# Fitting a minibinder to a bacterial monooxygenase

The surface this binder covers has two parts: a helical stretch that mixes leucines with charged side chains, and a neighbouring strand whose backbone is open to hydrogen bonding. It belongs to a bacterial antibiotic biosynthesis monooxygenase, and an 89-residue minibinder meets it mainly through its second and third helices.

Target sequence: MHTAFIRIKVRTDSAESVAAAMRALVAPTLAEQGCHVYSFYRDLDDPSLFLCFEQWASRADLDTHGSTAHVQAFLRAFGPVIERWESNHATTLTNEYDSCNEP

Starting binder: NEEEIKKLLLSELEELADKLEKSGKDSASIAELQRVIRRAIKEAQKIAKNEEIEEILFDLYYVRYYLGTFKEPKASAAKVKELIARLKQ

In silico complex, binder last:
Amino acid sequence: MHTAFIRIKVRTDSAESVAAAMRALVAPTLAEQGCHVYSFYRDLDDPSLFLCFEQWASRADLDTHGSTAHVQAFLRAFGPVIERWESNHATTLTNEYDSCNEP
Amino acid sequence: NEEEIKKLLLSELEELADKLEKSGKDSASIAELQRVIRRAIKEAQKIAKNEEIEEILFDLYYVRYYLGTFKEPKASAAKVKELIARLKQ
Repeated sequence: MHTAFIRIKVRTDSAESVAAAMRALVAPTLAEQGCHVYSFYRDLDDPSLFLCFEQWASRADLDTHGSTAHVQAFLRAFGPVIERWESNHATTLTNEYDSCNEP
Repeated sequence: NEEEIKKLLLSELEELADKLEKSGKDSASIAELQRVIRRAIKEAQKIAKNEEIEEILFDLYYVRYYLGTFKEPKASAAKVKELIARLKQ
């Protein structure tokens, strides 16, 4: 399981068009092999800062996502207005009690 | 003027490739690389009507995406070196 939190800063005057395009990415991305979670959020304090939460079965599935037609089209259309693209990769915090308790 | 812009773009891509090879993967290092990529994109945009430059520009948008998503500066350096070679031909 590969978990990522993505931060995408865009030009302020383009924020609404980017938001619409990001909403359009959700359904085709969720249909990709290995996609478990894919959702976009808008920062409450900075309307030009977008967040994405995603989980993939493997790192290779995330690599393939970057090559899809819908990601490539998004980058071609909105690449001019993106200022930063950054991430944090994470693992799920697990409850160790569950691993110890077998009936 | 186009030739002058191409020379500046080439210089910035060479700087970018060098910095990518030497960079760490921490957030501050990635943020600095994002600033350098943005300069190269701005120069390429000035001559984007040239079909060769338009394709290099799209590849730079992909490099920015890839760097930000995977935090693998050395892999991104390899791609930028390919762009340098294409621009020099």

All structures and outcomes here are computed, and none is confirmed by experiment. Each mutant is compared with the parent sequence, meaning the best design so far. Residues belong to the binder unless marked as the target's.

## 1. Gln34→Arg/Phe58→Trp

Is there any binding benefit from Gln34→Arg/Phe58→Trp?

Result: None. The pair is a large predicted liability.

In the parent sequence, Gln34 on helix 2 hydrogen-bonds to the backbone of target Trp85, while Phe58 on helix 3 rests against target Gln72, Leu75 and Arg76. With both enlarged, the binder cannot be placed reliably. Crowding is plausible, but either edit could be responsible.

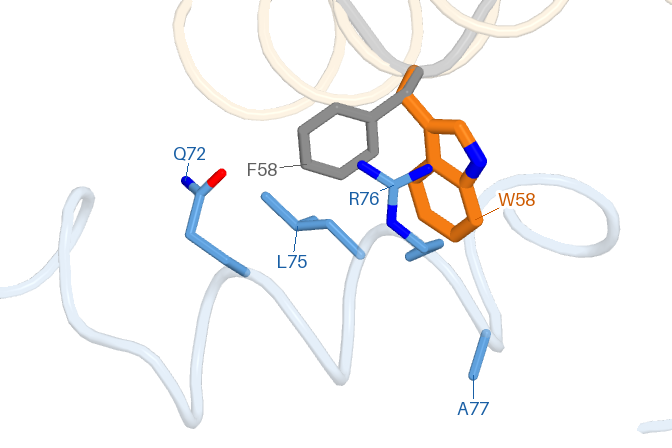
Phe58→Trp laid onto the parent's pose, with the old side chain gray, the new one orange and target Gln72, Leu75, Arg76 and Ala77 blue. These views use one predicted model apiece and draw its polar contacts as dashes; a bond that most other predictions lack is treated as absent in the text.

## 2. Glu72→Lys

Which way does affinity move with Glu72→Lys?

Result: Downward, in the prediction.

Glu72, in a loop, forms a salt bridge with target Arg59. Lysine puts a positive charge beside that arginine, probably turning attraction into repulsion. A new hydrogen bond from the Phe70 backbone to the same arginine does not make up the difference.

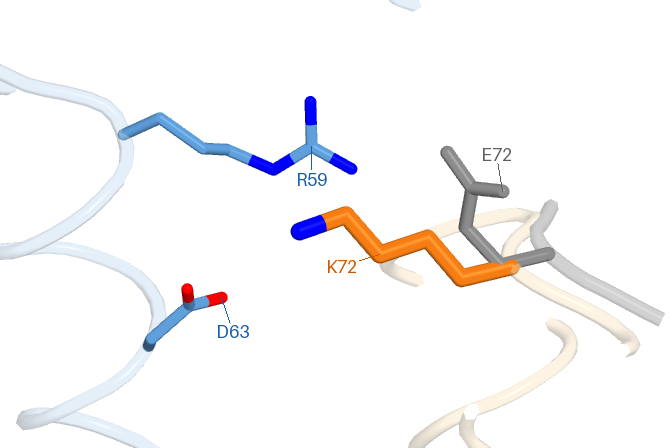
Glu72→Lys beside target Arg59 and Asp63.

## 3. Arg64→Trp

Does the Arg64→Trp mutant bind more tightly than the parent sequence?

Result: No, it is predicted to bind less tightly.

Arg64 on helix 3 hydrogen-bonds to the backbone of target Gly79 and Ile82 and leans on the latter. Tryptophan gives up those bonds to lie along target Ile82 through Trp85. Touching more of the strand apparently does not guarantee a better fit.

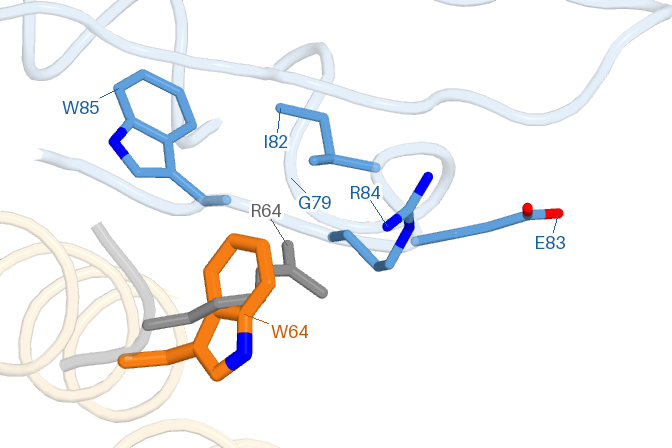
Arg64→Trp with target Gly79 and Ile82 through Trp85.

## 4. Gln45→Val

Is Gln45→Val likely to reinforce the interaction?

Result: No, it is expected to undermine it severely.

Gln45 on helix 2 only grazes target Pro80, yet the mutant has no dependable docked position. So light a contact does not explain the loss. Valine's branched side chain is a poor helix former, so the cause may lie within the binder.

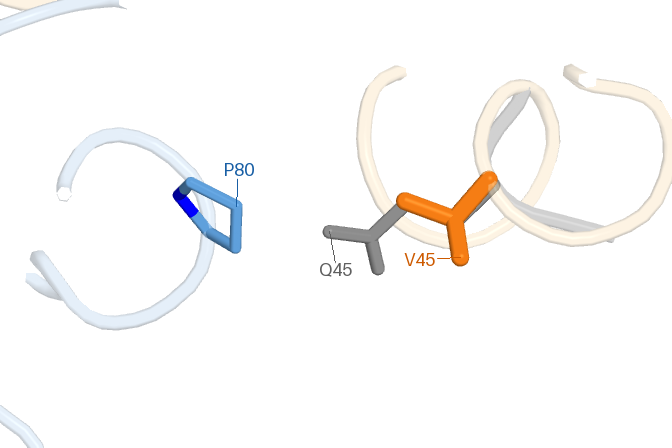
Gln45→Val laid onto the parent's pose, near target Pro80.

## 5. Ser27→Gln/Gly68→Tyr

Does binding gain anything from Ser27→Gln/Gly68→Tyr?

Result: Nothing. Predicted binding suffers badly.

Ser27 on helix 2 just brushes target Asn88, whereas Gly68 on helix 3 hydrogen-bonds backbone to backbone with target Ser87. The mutant yields no convincing complex. Such a close approach may leave no room for a tyrosine ring, though the two edits are not tested separately.

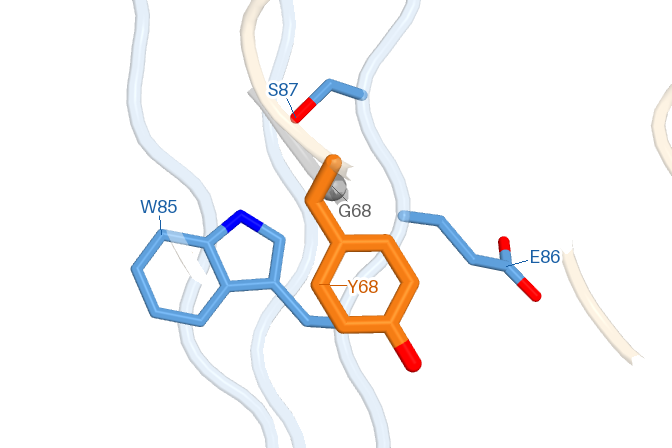
Gly68→Tyr beside target Trp85, Glu86 and Ser87.

## 6. Phe58→Tyr

In which direction does Phe58→Tyr move affinity?

Result: Upward, as computed, and the edit is carried forward.

Phenylalanine touches target Gln72, Leu75 and Arg76, while tyrosine settles against Arg76 alone. A ring with a polar tip may suit this arginine's surroundings better, although no new hydrogen bond appears to account for the gain.

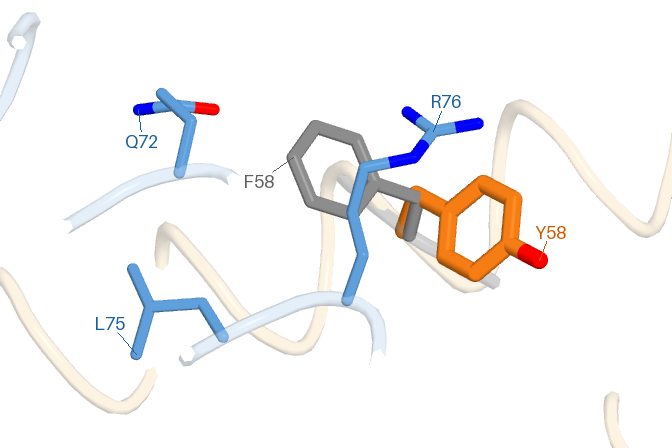
Phe58→Tyr with target Gln72, Leu75 and Arg76.

## 7. Gln45→Glu

Does the Gln45→Glu mutant hold the target more tightly than its parent?

Result: Yes, more tightly in the prediction. Glu45 joins the parent sequence.

Like glutamine, glutamate hardly reaches target Pro80. Elsewhere, Arg38 gains packing against target Glu83. Glutamate keeps glutamine's shape while adding a charge, so the benefit may be indirect; its own contact does not explain it.

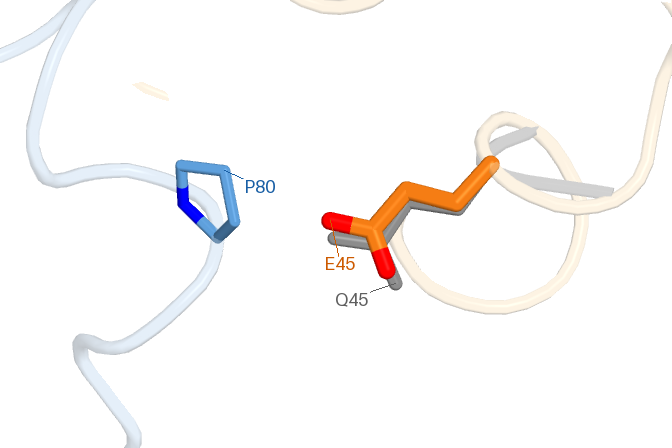
Gln45→Glu near target Pro80.

## 8. Phe70→Trp/Glu72→Arg

Is the interaction likely to be strengthened by Phe70→Trp/Glu72→Arg?

Result: No, it is predicted to be greatly weakened.

At the end of helix 3, tryptophan keeps Phe70's contacts with target Arg59, Leu62 and Asp63 and adds target His89. Arg72, however, replaces the salt bridge to target Arg59 with a like charge, and Glu55 loses its bridge to target Arg76. Repulsion would fit the earlier lysine result, but the larger ring may contribute too.

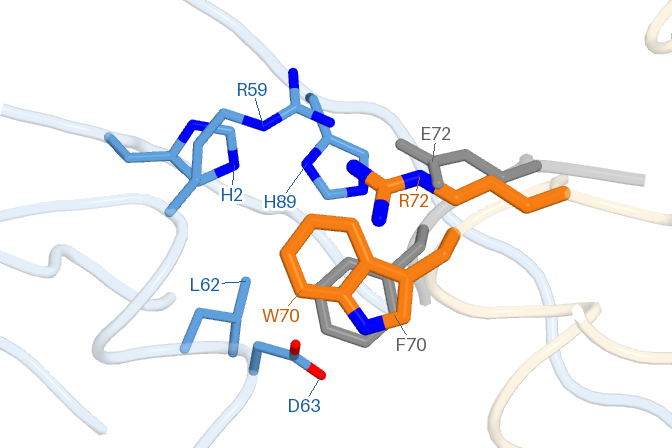
Phe70→Trp/Glu72→Arg among target Arg59, Leu62, Asp63 and His89.

## 9. Tyr62→Thr/Thr69→Trp

Any binding benefit from Tyr62→Thr/Thr69→Trp?

Result: None. The computed penalty is large.

Both sit on helix 3. Tyr62 only skims the target in this parent, but Thr69 nestles against target Leu62 and hydrogen-bonds to target Trp85, with its backbone bonding to target Ser87 and His89. The mutant has no trustworthy placement. Tryptophan may overfill threonine's niche, although the pairing leaves the blame uncertain.

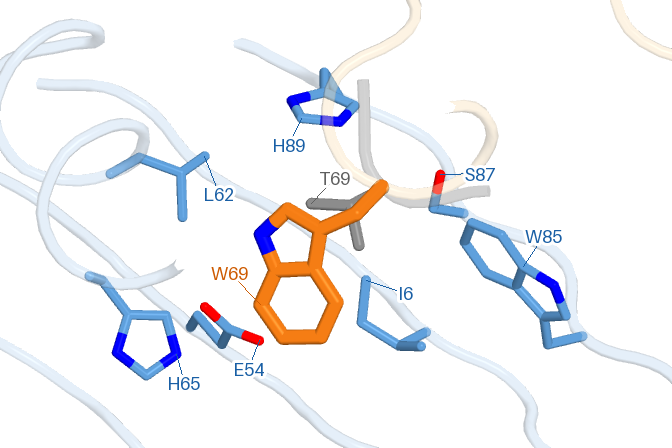
Thr69→Trp among target residues including Leu62, His65, Trp85, Ser87 and His89.

## 10. Tyr62→Asn

Where does affinity go with Tyr62→Asn?

Result: Nowhere much. Predicted affinity stays put, and Tyr62 remains.

Tyrosine's glancing contacts with target Gly66, Gln72 and Leu75 give way to a hydrogen bond with that glutamine, and Gln34 picks up packing against target Arg84. The ring seems dispensable here, and the new bond brings no net advantage.

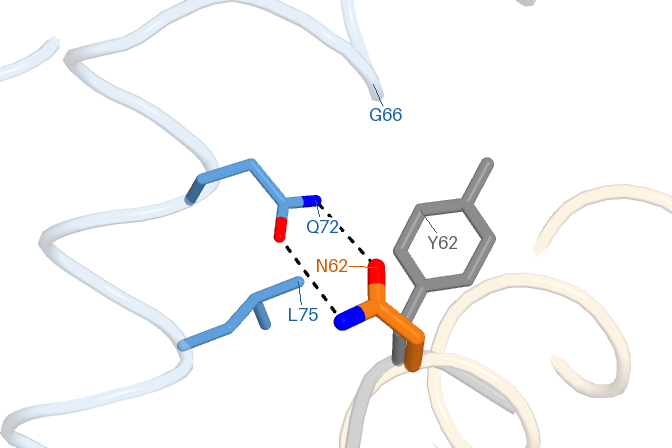
Tyr62→Asn with target Gly66, Gln72 and Leu75.

## 11. Arg38→Asn/Glu54→Lys

Does Arg38→Asn/Glu54→Lys make for tighter binding than the parent sequence offers?

Result: Yes, modelled binding is tighter. Both edits are kept.

Arg38 on helix 2 lies against target Glu83 and forms a salt bridge with it. The shorter asparagine hydrogen-bonds to that residue's backbone instead, a natural role for an amide beside a strand. Position 54 on helix 3 makes no lasting target contact before or after, and Glu55 loses its bridge to target Arg76. Neither edit can take the credit alone.

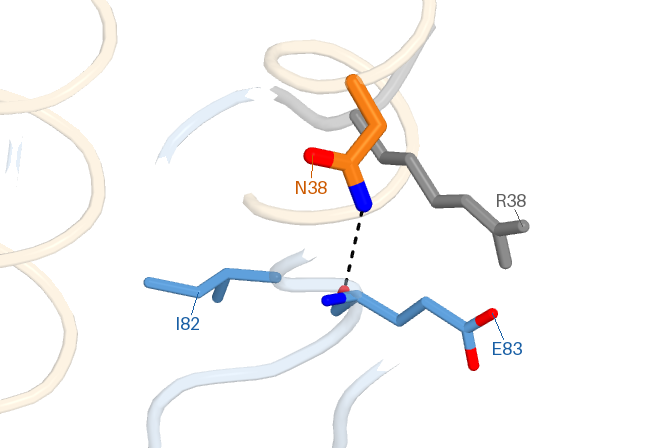
Arg38→Asn beside target Ile82 and Glu83.

## 12. Phe70→His

Is Phe70→His likely to reinforce the interface?

Result: No, it is expected to leave binding about as it is. Phe70 stays.

Histidine retains the packing against target Leu62 and Asp63 but not target Arg59, while Thr69 gains contact with the same leucine. A smaller, more polar ring seems adequate for this partly charged patch.

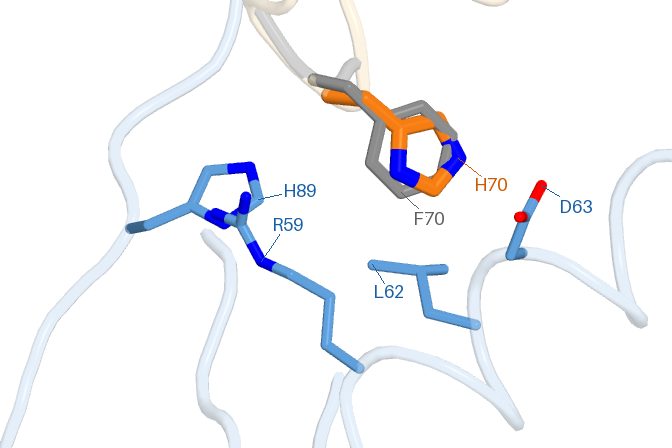
Phe70→His with target Arg59, Leu62, Asp63 and His89.

## 13. Arg64→Tyr

Does Arg64→Tyr bring any binding benefit?

Result: None. It is a predicted liability.

Tyrosine trades arginine's bonds to the backbone of target Gly79 and Ile82 for one to the backbone of target Glu83, and rests on target Ile82 and Trp85. Meanwhile, Asn38 loses its own bond to that glutamate, and Gln34 its packing against that tryptophan. The new ring may gain its contacts at its neighbours' expense.

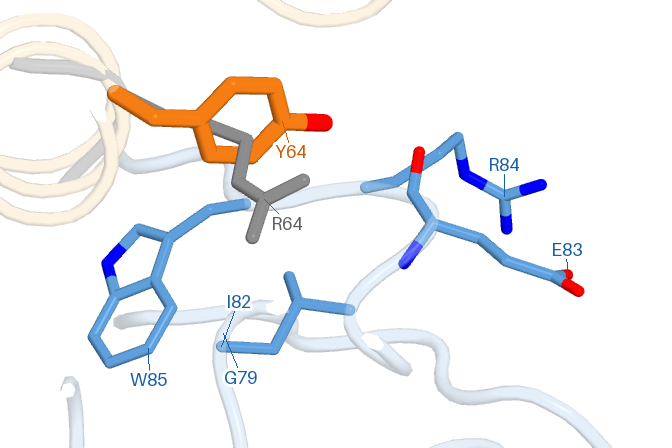
Arg64→Tyr with target Gly79 and Ile82 through Trp85.

## 14. Asn38→Arg/Tyr58→Met

Which way does Asn38→Arg/Tyr58→Met shift affinity?

Result: Steeply downward, according to the prediction.

Arg38 still bonds to the backbone of target Glu83, Met58 still touches target Arg76, and Tyr62 gains packing against target Gln72 and Leu75. These contacts do not explain the drop. Flexible methionine may be a poor substitute for a flat ring, but its effect cannot be separated from the reversion at 38.

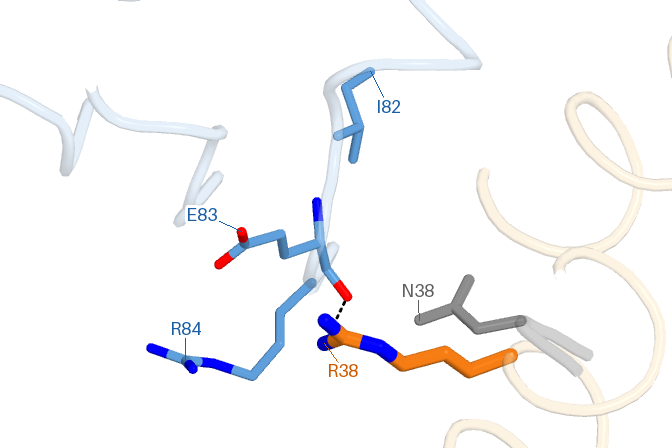
Asn38→Arg beside target Ile82, Glu83 and Arg84.

## 15. Gln34→Ile

Does the Gln34→Ile mutant bind more tightly than its parent?

Result: No, about as tightly, as modelled. Gln34 is retained.

Glutamine lies against target Trp85 and bonds to its backbone. Isoleucine's side chain cannot hydrogen-bond and only brushes target Glu83 and Trp85. Gly68 also loses its backbone-to-backbone bond with target Ser87, suggesting that the interface can spare some bonds along this strand.

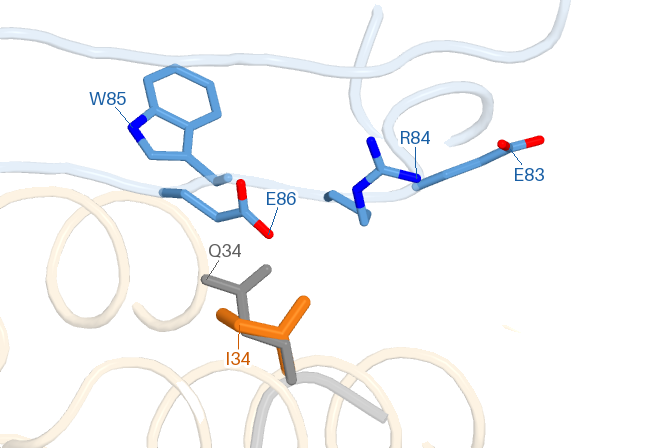
Gln34→Ile alongside target Glu83 through Glu86.

## 16. Arg64→Phe

Is the interaction likely to be reinforced by Arg64→Phe?

Result: No, it is predicted to be roughly unchanged, so Arg64 stays.

Phenylalanine drops arginine's hydrogen bonds and covers target Ile82, Arg84 and Trp85. Asn38 loses its bond to target Glu83, while Tyr61 gains packing against target Leu75 and Arg76. Arginine's bonds thus appear replaceable, perhaps because this ring, smaller than tryptophan or tyrosine, allows compensating packing.

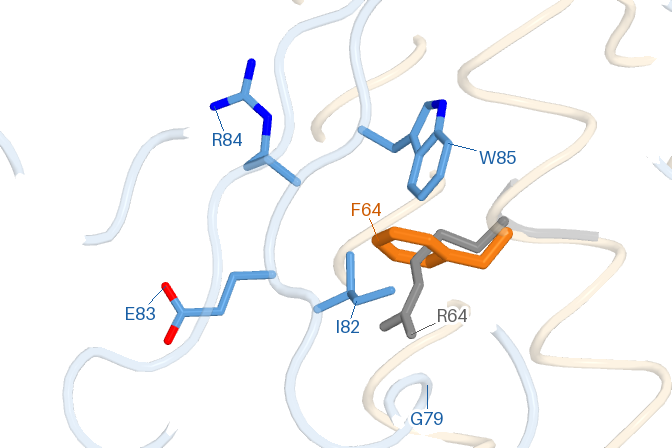
Arg64→Phe with target Gly79 and Ile82 through Trp85.

## What this target wants

The best design is mutant 11, which carries Arg38→Asn/Gln45→Glu/Glu54→Lys/Phe58→Tyr. Its predicted binding is far better than the starting binder's, and its interface is modelled with confidence.

Final binder: NEEEIKKLLLSELEELADKLEKSGKDSASIAELQRVINRAIKEAEKIAKNEEIKEILYDLYYVRYYLGTFKEPKASAAKVKELIARLKQ

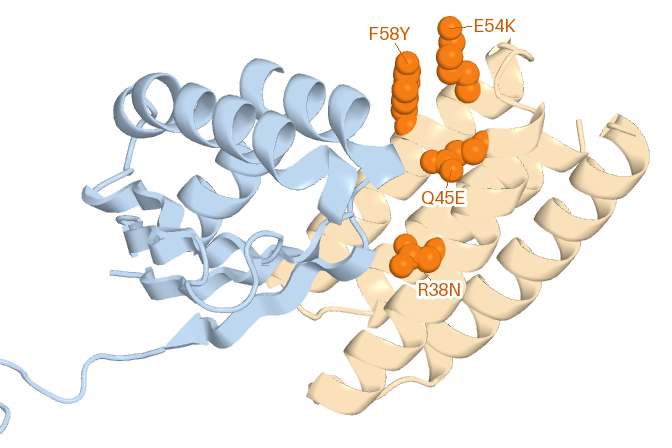
The final complex, with the target pale blue, the binder pale orange and side chains changed from the start as orange spheres.

Along the target's strand and the turn leading into it, the predictions favor a binder that offers hydrogen bonds: Gln34, Asn38 and Arg64 reach the target's backbone, and small Gly68 and Thr69 sit close to target Ser87, which Lys71 also bonds to. Against the target's helices they favor rings, with Tyr58 on target Arg76, Tyr61 on target Gly79 and Pro80, Tyr65 on target Gly66 and Leu75, and phenylalanine or histidine at 70. Tyr61, Tyr65 and Lys71 are never varied, so their roles rest on contacts alone.

The predictions also favor glutamate at 72, opposite target Arg59, and at the peripheral position 45, while Asn38 and Lys54 are supported only as a pair. Ile34, Asn62 and Phe64 are each tolerated without gain. The things to avoid are a positive charge at 72, valine at 45, and tryptophan or tyrosine at 64. Bulky rings at 68 or 69, and tryptophan or methionine at 58, also look risky, though that evidence comes only from paired edits.